A minibinder against a phage tail fibre protein

The starting design was an 85-residue minibinder that lay with its third strand paired along a strand of its target, a phage tail fibre protein N-terminal domain-containing protein from Bacillota.

Target sequence: MSYQVTTLQARKDMAKARIGQIALPRITHIAFGTGGHAPGDVLTPVKPSETATALEQEVARYPIASATLINDTTVQYKVVIPKGTLNGVVLTEQALIDQNGKVVAIKTFGAKKKEPEDEFTFTWDEDF

Starting binder sequence: GEEEEIEIRAEYTDPDGRRERRTYYLRNVDEIVRGLPEQFAEALEEALAALAAAPDGSDRRRQFFRNSRRDGAPDPQLIVRRRRQ

Predicted complex (target, then binder):
């Protein structure tokens, strides 16, 4: 089970970019955290607020390993959480982070526990 | 010699909105997986290559998570691991 929102801040930046006031900021990282769930229940994600500017409990950020147009209107981002990092952490939320440090989108999901032998790869399809 | 196999578990939502969970067992990294949804093909290829590069078993488990486009649906997930018999 998962929920996702594009933030109000990101939508404001997209509007400004459309009229040429700014260039659209690039996505540079995916952040991960341990919040965004019902109290005491890591298996029950809560839909994030569109006005959020941060994850509830950010624990790490990883640079984008690749960003690819997988069709005319979808960018797929990839990040890797290596073996031996975040071990024992129960991940429940993630965010797209732009080059200005702004949170562009937030996703909450049911618990994914990172174990020492795990390498996690996350891909995120951003639809336009 | 080693009685290890490769377990592949895929979880996803099919086009009809139904949750699917599929498990495949390979005797080695060279076997062909049939019927795996195409969305996992690249992730499986990467995982099998990594397992082949670590025959001593130092690379045992890879998990791939893809952002679901539907609120309230589980994310597509692939787990590839060495499993002892």
């Amino acid at each position: 089970m998962s929920y996702q929102v594009t933030t109000l801040q990101a939508r404001k930046d997209m509007a400004k970019a459309r009229i040429g006031q700014i260039a659209l900021p690039r996505i540079t990282h995916i952040a991960f955290g341990t919040g965004g769930h019902a109290p005491g229940d890591v298996l029950t994600p809560v839909k994030p607020s569109e006005t959020a500017t941060a994850l509830e409990q950010e624990v790490a950020r990883y640079p984008i390993a690749s960003a690819t147009l997988i069709n005319d209107t979808t960018v797929q981002y990839k990040v890797v959480i290596p073996k031996g990092t975040l071990n024992g952490v129960v991940l429940t939320e993630q965010a797209l982070i732009d080059q200005n440090g702004k949170v562009v989108a937030i996703k909450t999901f049911g618990a994914k526990k990172k174990e020492p032998e795990d390498e996690f790869t996350f891909t995120w399809d951003e639809d336009f | 010699g080693e009685e290890e196999e490769i377990e592949i578990r895929a979880e996803y939502t099919d086009p009809d909105g139904r949750r699917e969970r599929r498990t495949y067992y390979l005797r080695n990294v060279d076997e062909i997986v049939r019927g795996l949804p195409e969305q996992f093909a690249e992730a499986l290829e990467e995982a099998l290559a990594a397992l082949a590069a670590a025959p001593d078993g130092s690379d045992r488990r890879r998990q791939f998570f893809r952002n679901s486009r539907r609120d309230g649906a589980p994310d597509p997930q692939l787990i590839v691991r060495r499993r002892r018999q």

Binder Arg61, Gln63 and Phe65 made backbone hydrogen bonds with target Glu119, Thr121 and Thr123. The binder loop that followed, from Asn67 to Asp75, reached target Lys47, Lys107 and both ends of the target chain, while Glu42 and Glu46 on the binder's first helix formed salt bridges with target Lys78. All structures here were computed, so every effect on binding is a prediction rather than a measurement.

1. The modeled complex suggested that R27P/N67D tightened binding relative to the starting design. Binder Asn67 had hydrogen-bonded to target Gln4, Lys107 and the Thr123 backbone. Asp67 instead formed a salt bridge with Lys107, stayed against Trp124, and lay against Asp125, bonding to its backbone. Nearby, binder Arg69 settled against Asp125, while binder Arg66 lost its salt bridge to that residue and binder Ser68 its bond to Lys107. Binder loop position 27 had no lasting target contact either way. The new charge pair is a plausible cause, but the edits were never separated. Both were carried forward in the parent sequence, the best design so far.

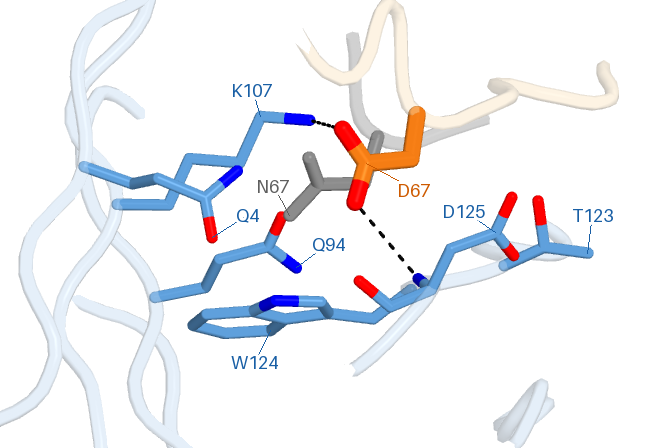
N67D, with the old side chain in gray, the new one in orange, and target residues including Gln4, Lys107, Trp124 and Asp125 in blue. Each close-up shows one of several predicted models, with close polar atoms joined by dashes; the text follows the consensus of the predictions, so the two can differ.

2. This step examined F64T, which diminished predicted binding. Binder Phe64, in the pairing strand, rested against target Thr121. Threonine kept that contact, and binder Asp67 even gained a backbone hydrogen bond to target Thr123. Threonine generally suits strands, but it probably covered less of the target than the aromatic ring had. Phe64 stayed.

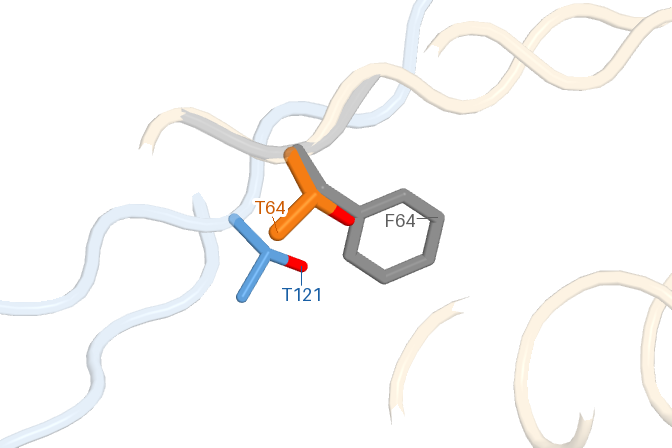
F64T beside target Thr121.

3. Introduced into the parent sequence, R60P/F64T produced a large loss in predicted binding. Binder Arg60, in the loop before the pairing strand, had only grazed target Glu117, while Phe64 had covered target Thr121. The variant could not be placed reliably, so there were no new contacts to read. F64T had already been unfavorable alone, but this step could not establish what the proline did by itself. The pair was dropped.

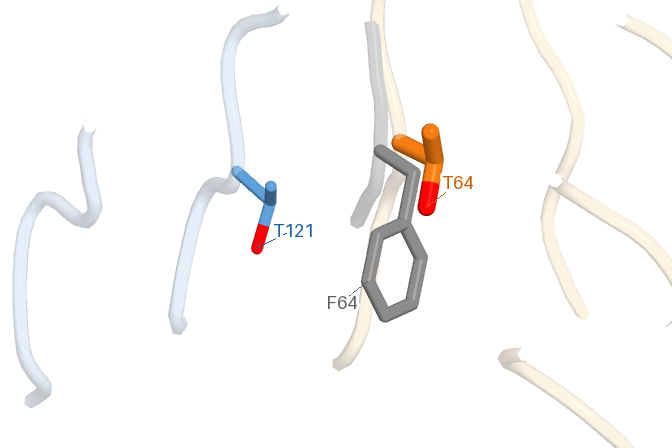
The F64T edit of R60P/F64T, with target Thr121.

4. The model indicated that R60P alone tightened binding over the parent sequence. Where arginine had hardly reached the target, binder Pro60 nestled against target Lys83 and Glu119. Binder Arg61 gained a backbone hydrogen bond with target Glu117, although binder Arg62 no longer lay against Glu119. Proline restricts the backbone, and it may have set up the entry to the strand so that the pairing ran further. R60P joined the parent sequence, showing how a useful edit can be hidden in an unfavorable pair.

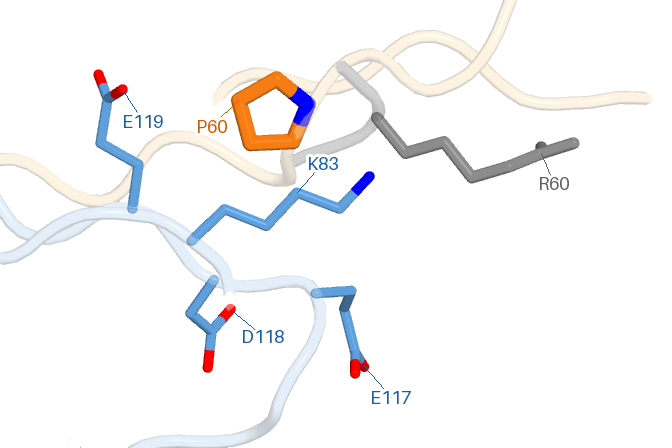
R60P with target Lys83, Glu117, Asp118 and Glu119.

5. Next came R66M, and predicted binding was essentially unaffected. Binder Arg66 sat in the pairing strand but by now only brushed target Gln76 and Thr123, and methionine likewise just reached Thr123. With its salt bridge gone since step 1, the arginine apparently had little left to lose. The edit was not kept.

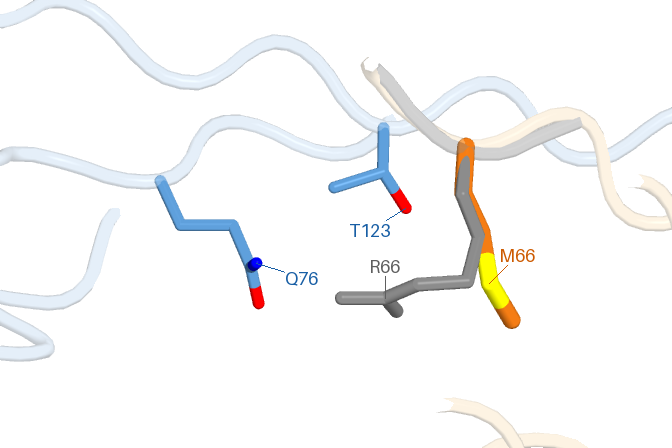
R66M near target Gln76 and Thr123.

6. Placed in the parent sequence, E46N brought a large loss in computed binding. Binder Glu46, on the helix, had formed a salt bridge with target Lys78, whereas the shorter, neutral asparagine found no stable partner. Farther off, binder Asp67 and Arg69 lost their packing against target Trp124 and Asp125, respectively. The charge pair may therefore have helped seat the whole binder, and Glu46 was retained.

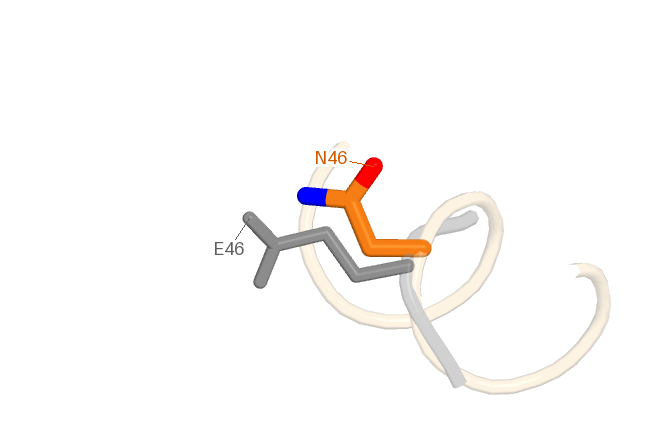
E46N, with the earlier binder laid onto the new pose and no target residue close enough to draw.

7. The modeled complex suggested that T23V left binding about where the parent sequence had it. Position 23 lay in the binder's second strand, and neither residue engaged the target. Valine resembles threonine in size and branching, so the strand probably accepted it easily. The parent sequence stood.

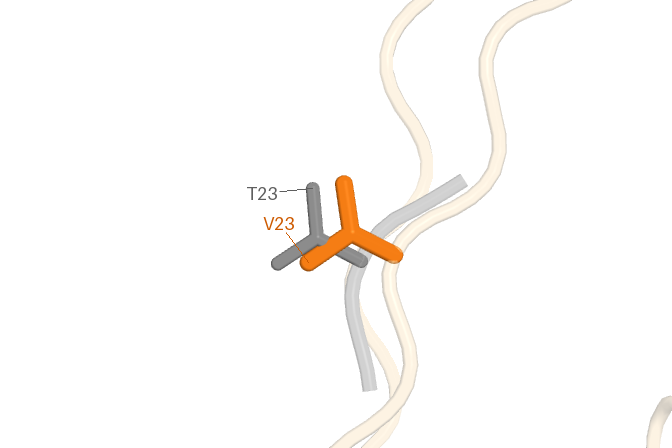
T23V, with no target residue near enough to show.

8. Here P15E/F64T was examined, and predicted binding was greatly diminished. Binder loop position 15 made no persistent target contact as proline or glutamate, and Thr64 still leaned on target Thr121. The contacts did not explain a loss this large. Removing a loop proline might have added flexibility to the cost of losing the ring, but P15E was never tried alone. Neither edit was kept.

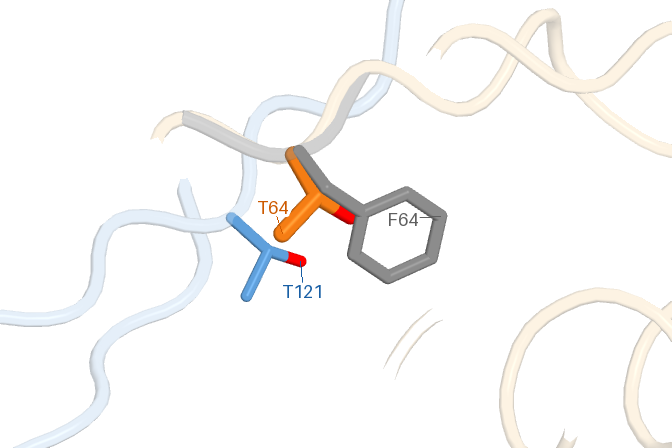
The F64T edit of P15E/F64T, beside target Thr121.

9. Introduced into the parent sequence, T13V produced no appreciable change in predicted binding. Neither threonine nor valine at this site in the binder's first strand held a contact with the target. The hydroxyl seemed dispensable, but replacing it offered no advantage, so Thr13 remained.

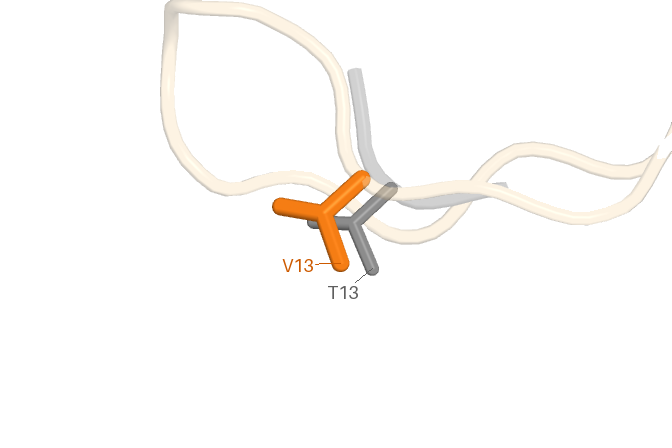
T13V, with no target residue within drawing range.

10. The model suggested that D71N loosened binding sharply against the parent sequence. Binder Asp71, in the loop after the pairing strand, had rested on target Tyr3, hydrogen-bonded to the Gln4 backbone and formed a salt bridge with Lys47. With asparagine, no trustworthy placement of the binder emerged. Since the two side chains are nearly the same size, the negative charge was probably what mattered, and Asp71 stayed.

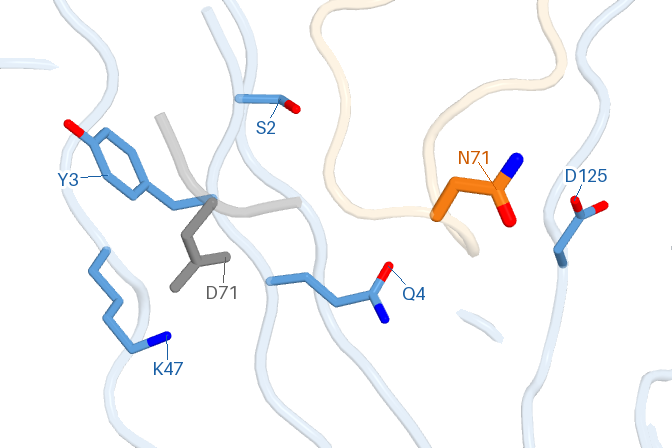
D71N laid onto the earlier design's pose, with target Ser2, Tyr3, Gln4, Lys47 and Asp125.

11. This step tested R22N, which left computed binding much the same. Arg22, in the binder's second strand, had no regular partner on the target, and asparagine acquired none. Unlike the charge at position 71, this one appeared to matter little. The edit was not carried forward.

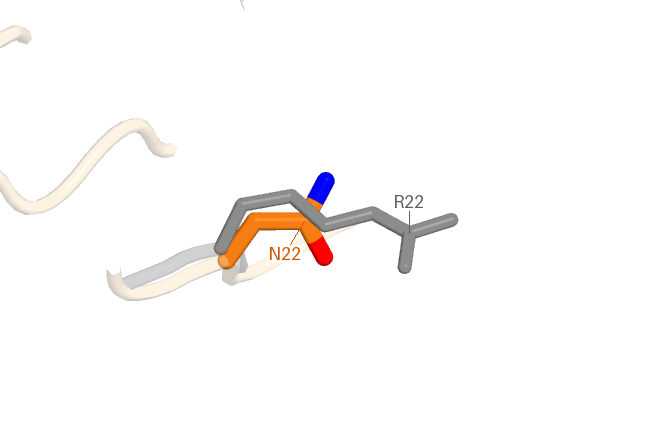
R22N, with no target residue close enough to appear.

12. In the parent sequence, E31A/F64T produced a large drop in predicted binding. Binder loop position 31 had no settled target contact before or after, and Thr64 again lay against target Thr121. Losing the ring likely contributed, but the contacts did not account for the size of the drop, and the share due to E31A was not isolated. Both edits were set aside.

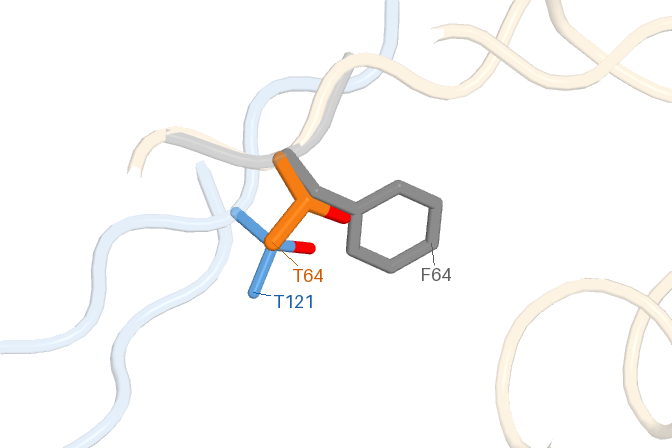
The F64T edit of E31A/F64T, next to target Thr121.

13. The modeled complex showed binding to be about the same with E11D as with the parent sequence. The edit shortened a side chain in the binder's first strand while preserving its charge. Neither form engaged the target, which presumably explains the indifference. Glu11 was kept.

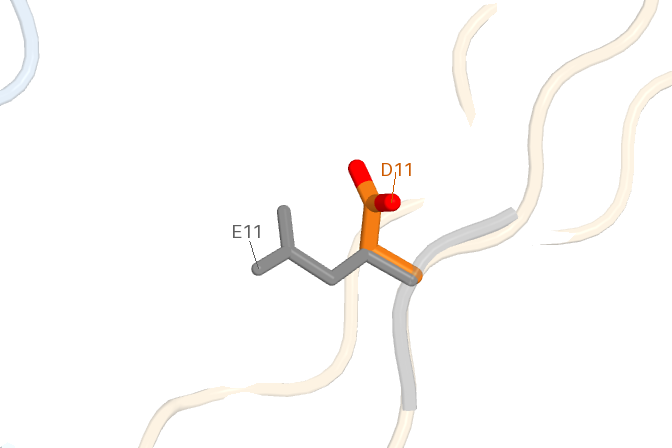
E11D, with no target residue near enough to draw.

14. Here F64T/R66M was tested, and it diminished predicted binding. Binder Thr64 stayed on target Thr121, and Met66 only skimmed target Lys107 and Thr123. Binder Asp67 gained a hydrogen bond to target Gln4, while binder Ser58 lost its backbone bond to target Lys83. R66M alone had been neutral and F64T alone unfavorable, so the missing ring was the likelier cause. The parent sequence was unchanged.

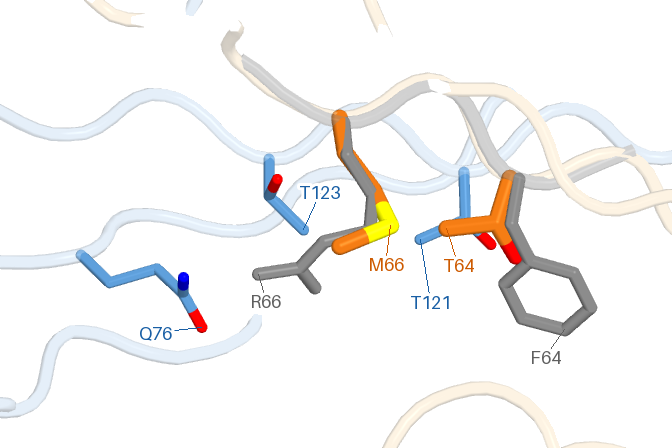
F64T/R66M with target Gln76, Thr121 and Thr123.

15. Introduced into the parent sequence, Q63Y produced a loss in modeled binding. Binder Gln63, in the pairing strand, had hydrogen-bonded to target Asp118 and lain against Phe120. Tyrosine preserved the Phe120 contact and the backbone pairing with target Glu119 and Thr121, but merely pressed against Asp118. Setting a ring against a carboxylate in place of a hydrogen bond was probably a poor exchange. Gln63 stayed.

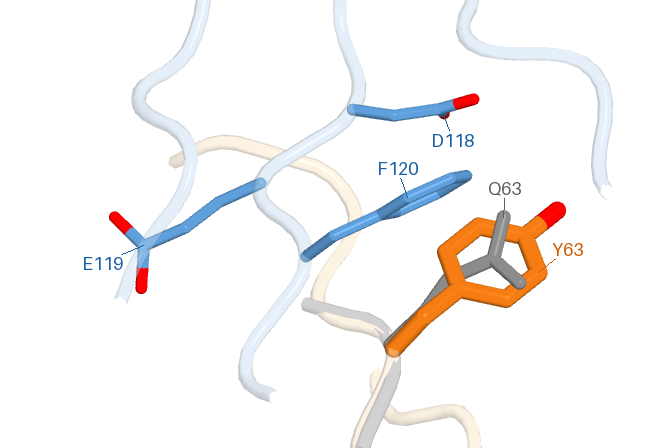
Q63Y with target Asp118, Glu119 and Phe120.

16. The model indicated that F64R/R70L greatly loosened binding relative to the parent sequence. Binder Phe64 had covered target Thr121, whereas binder Arg70, in the loop, had scarcely reached target Ser2. The variant's position on the target was too uncertain to interpret. A charged side chain may have been a poor substitute for the ring, though the leucine could also have contributed. Neither edit was adopted.

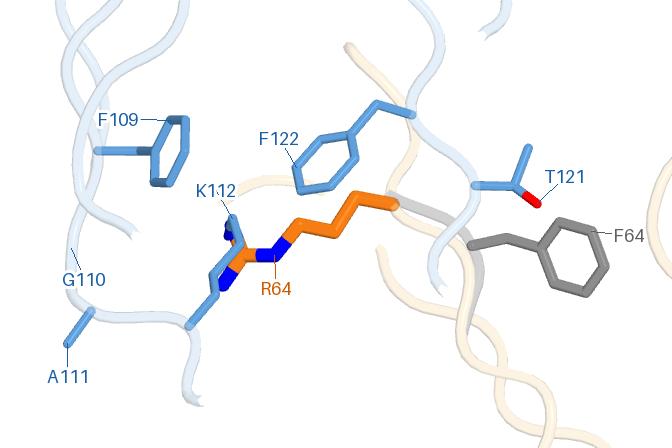
The F64R edit of F64R/R70L laid onto the earlier design's pose, with target residues including Phe109, Lys112, Thr121 and Phe122.

17. This step examined G72R/A73M, and predicted binding fell steeply. Binder loop residues Gly72 and Ala73 had both bonded to the backbone of target Ser2. Arg72 kept its bond and added one to target Tyr3, but Met73 lost its hydrogen bonding and only brushed target Met1 and Ser2. Binder Asp67 also came away from target Asp125. The larger side chains may have distorted a closely fitted loop, although their separate effects were unknown. The pair was dropped.

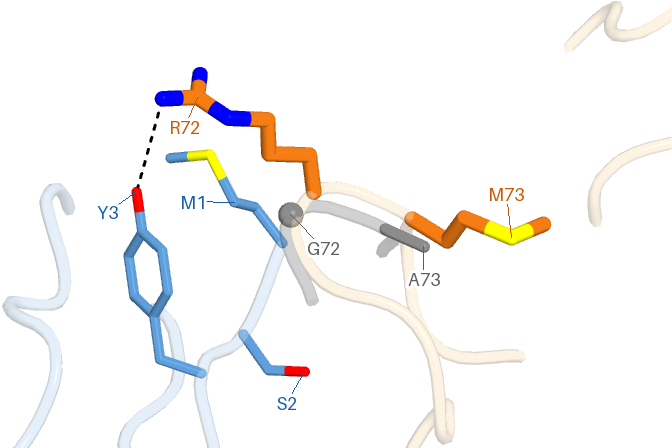
G72R/A73M with target Met1, Ser2 and Tyr3.

The best design overall carried R27P/R60P/N67D. Its interface was modeled with confidence, and it was predicted to bind far better than the starting design.

Final binder sequence: GEEEEIEIRAEYTDPDGRRERRTYYLPNVDEIVRGLPEQFAEALEEALAALAAAPDGSDPRRQFFRDSRRDGAPDPQLIVRRRRQ

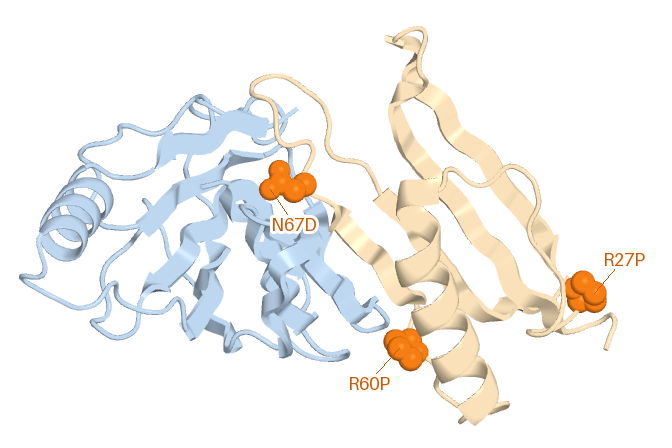
The whole final complex, with the target in pale blue, the binder in pale orange and the side chains that differ from the start as orange spheres.

For this target, the predictions favor a binder strand paired with the backbone from target Glu117 to Thr123 and entered through a proline at binder position 60. Along that strand they favor a hydrogen-bonding glutamine at 63 for target Asp118 and an aromatic ring at 64 over target Thr121. Binder Arg61 and Arg62 met the acidic run from target Glu117 to Glu119, and binder Phe65 lay against target Lys112, Phe120 and Phe122, though these binder positions were never varied.

Around the strand, the predictions favor acidic side chains facing the target's lysines: binder Glu46, alongside Glu42, for Lys78, and binder Asp71 for Lys47. Binder Asp67 at Lys107 fits the same pattern despite the like charge of target Asp125 nearby, but it was only introduced together with Pro27. Small residues at binder 72 and 73 appear to suit the backbone pairing with target Ser2.

The models argue against neutralizing binder 46 or 71, giving up the ring at 64, putting tyrosine at 63, or enlarging 72 and 73 together. The single edits at binder 11, 13, 22, 23 and 66, which had little or no contact with the target, made no appreciable difference to predicted binding.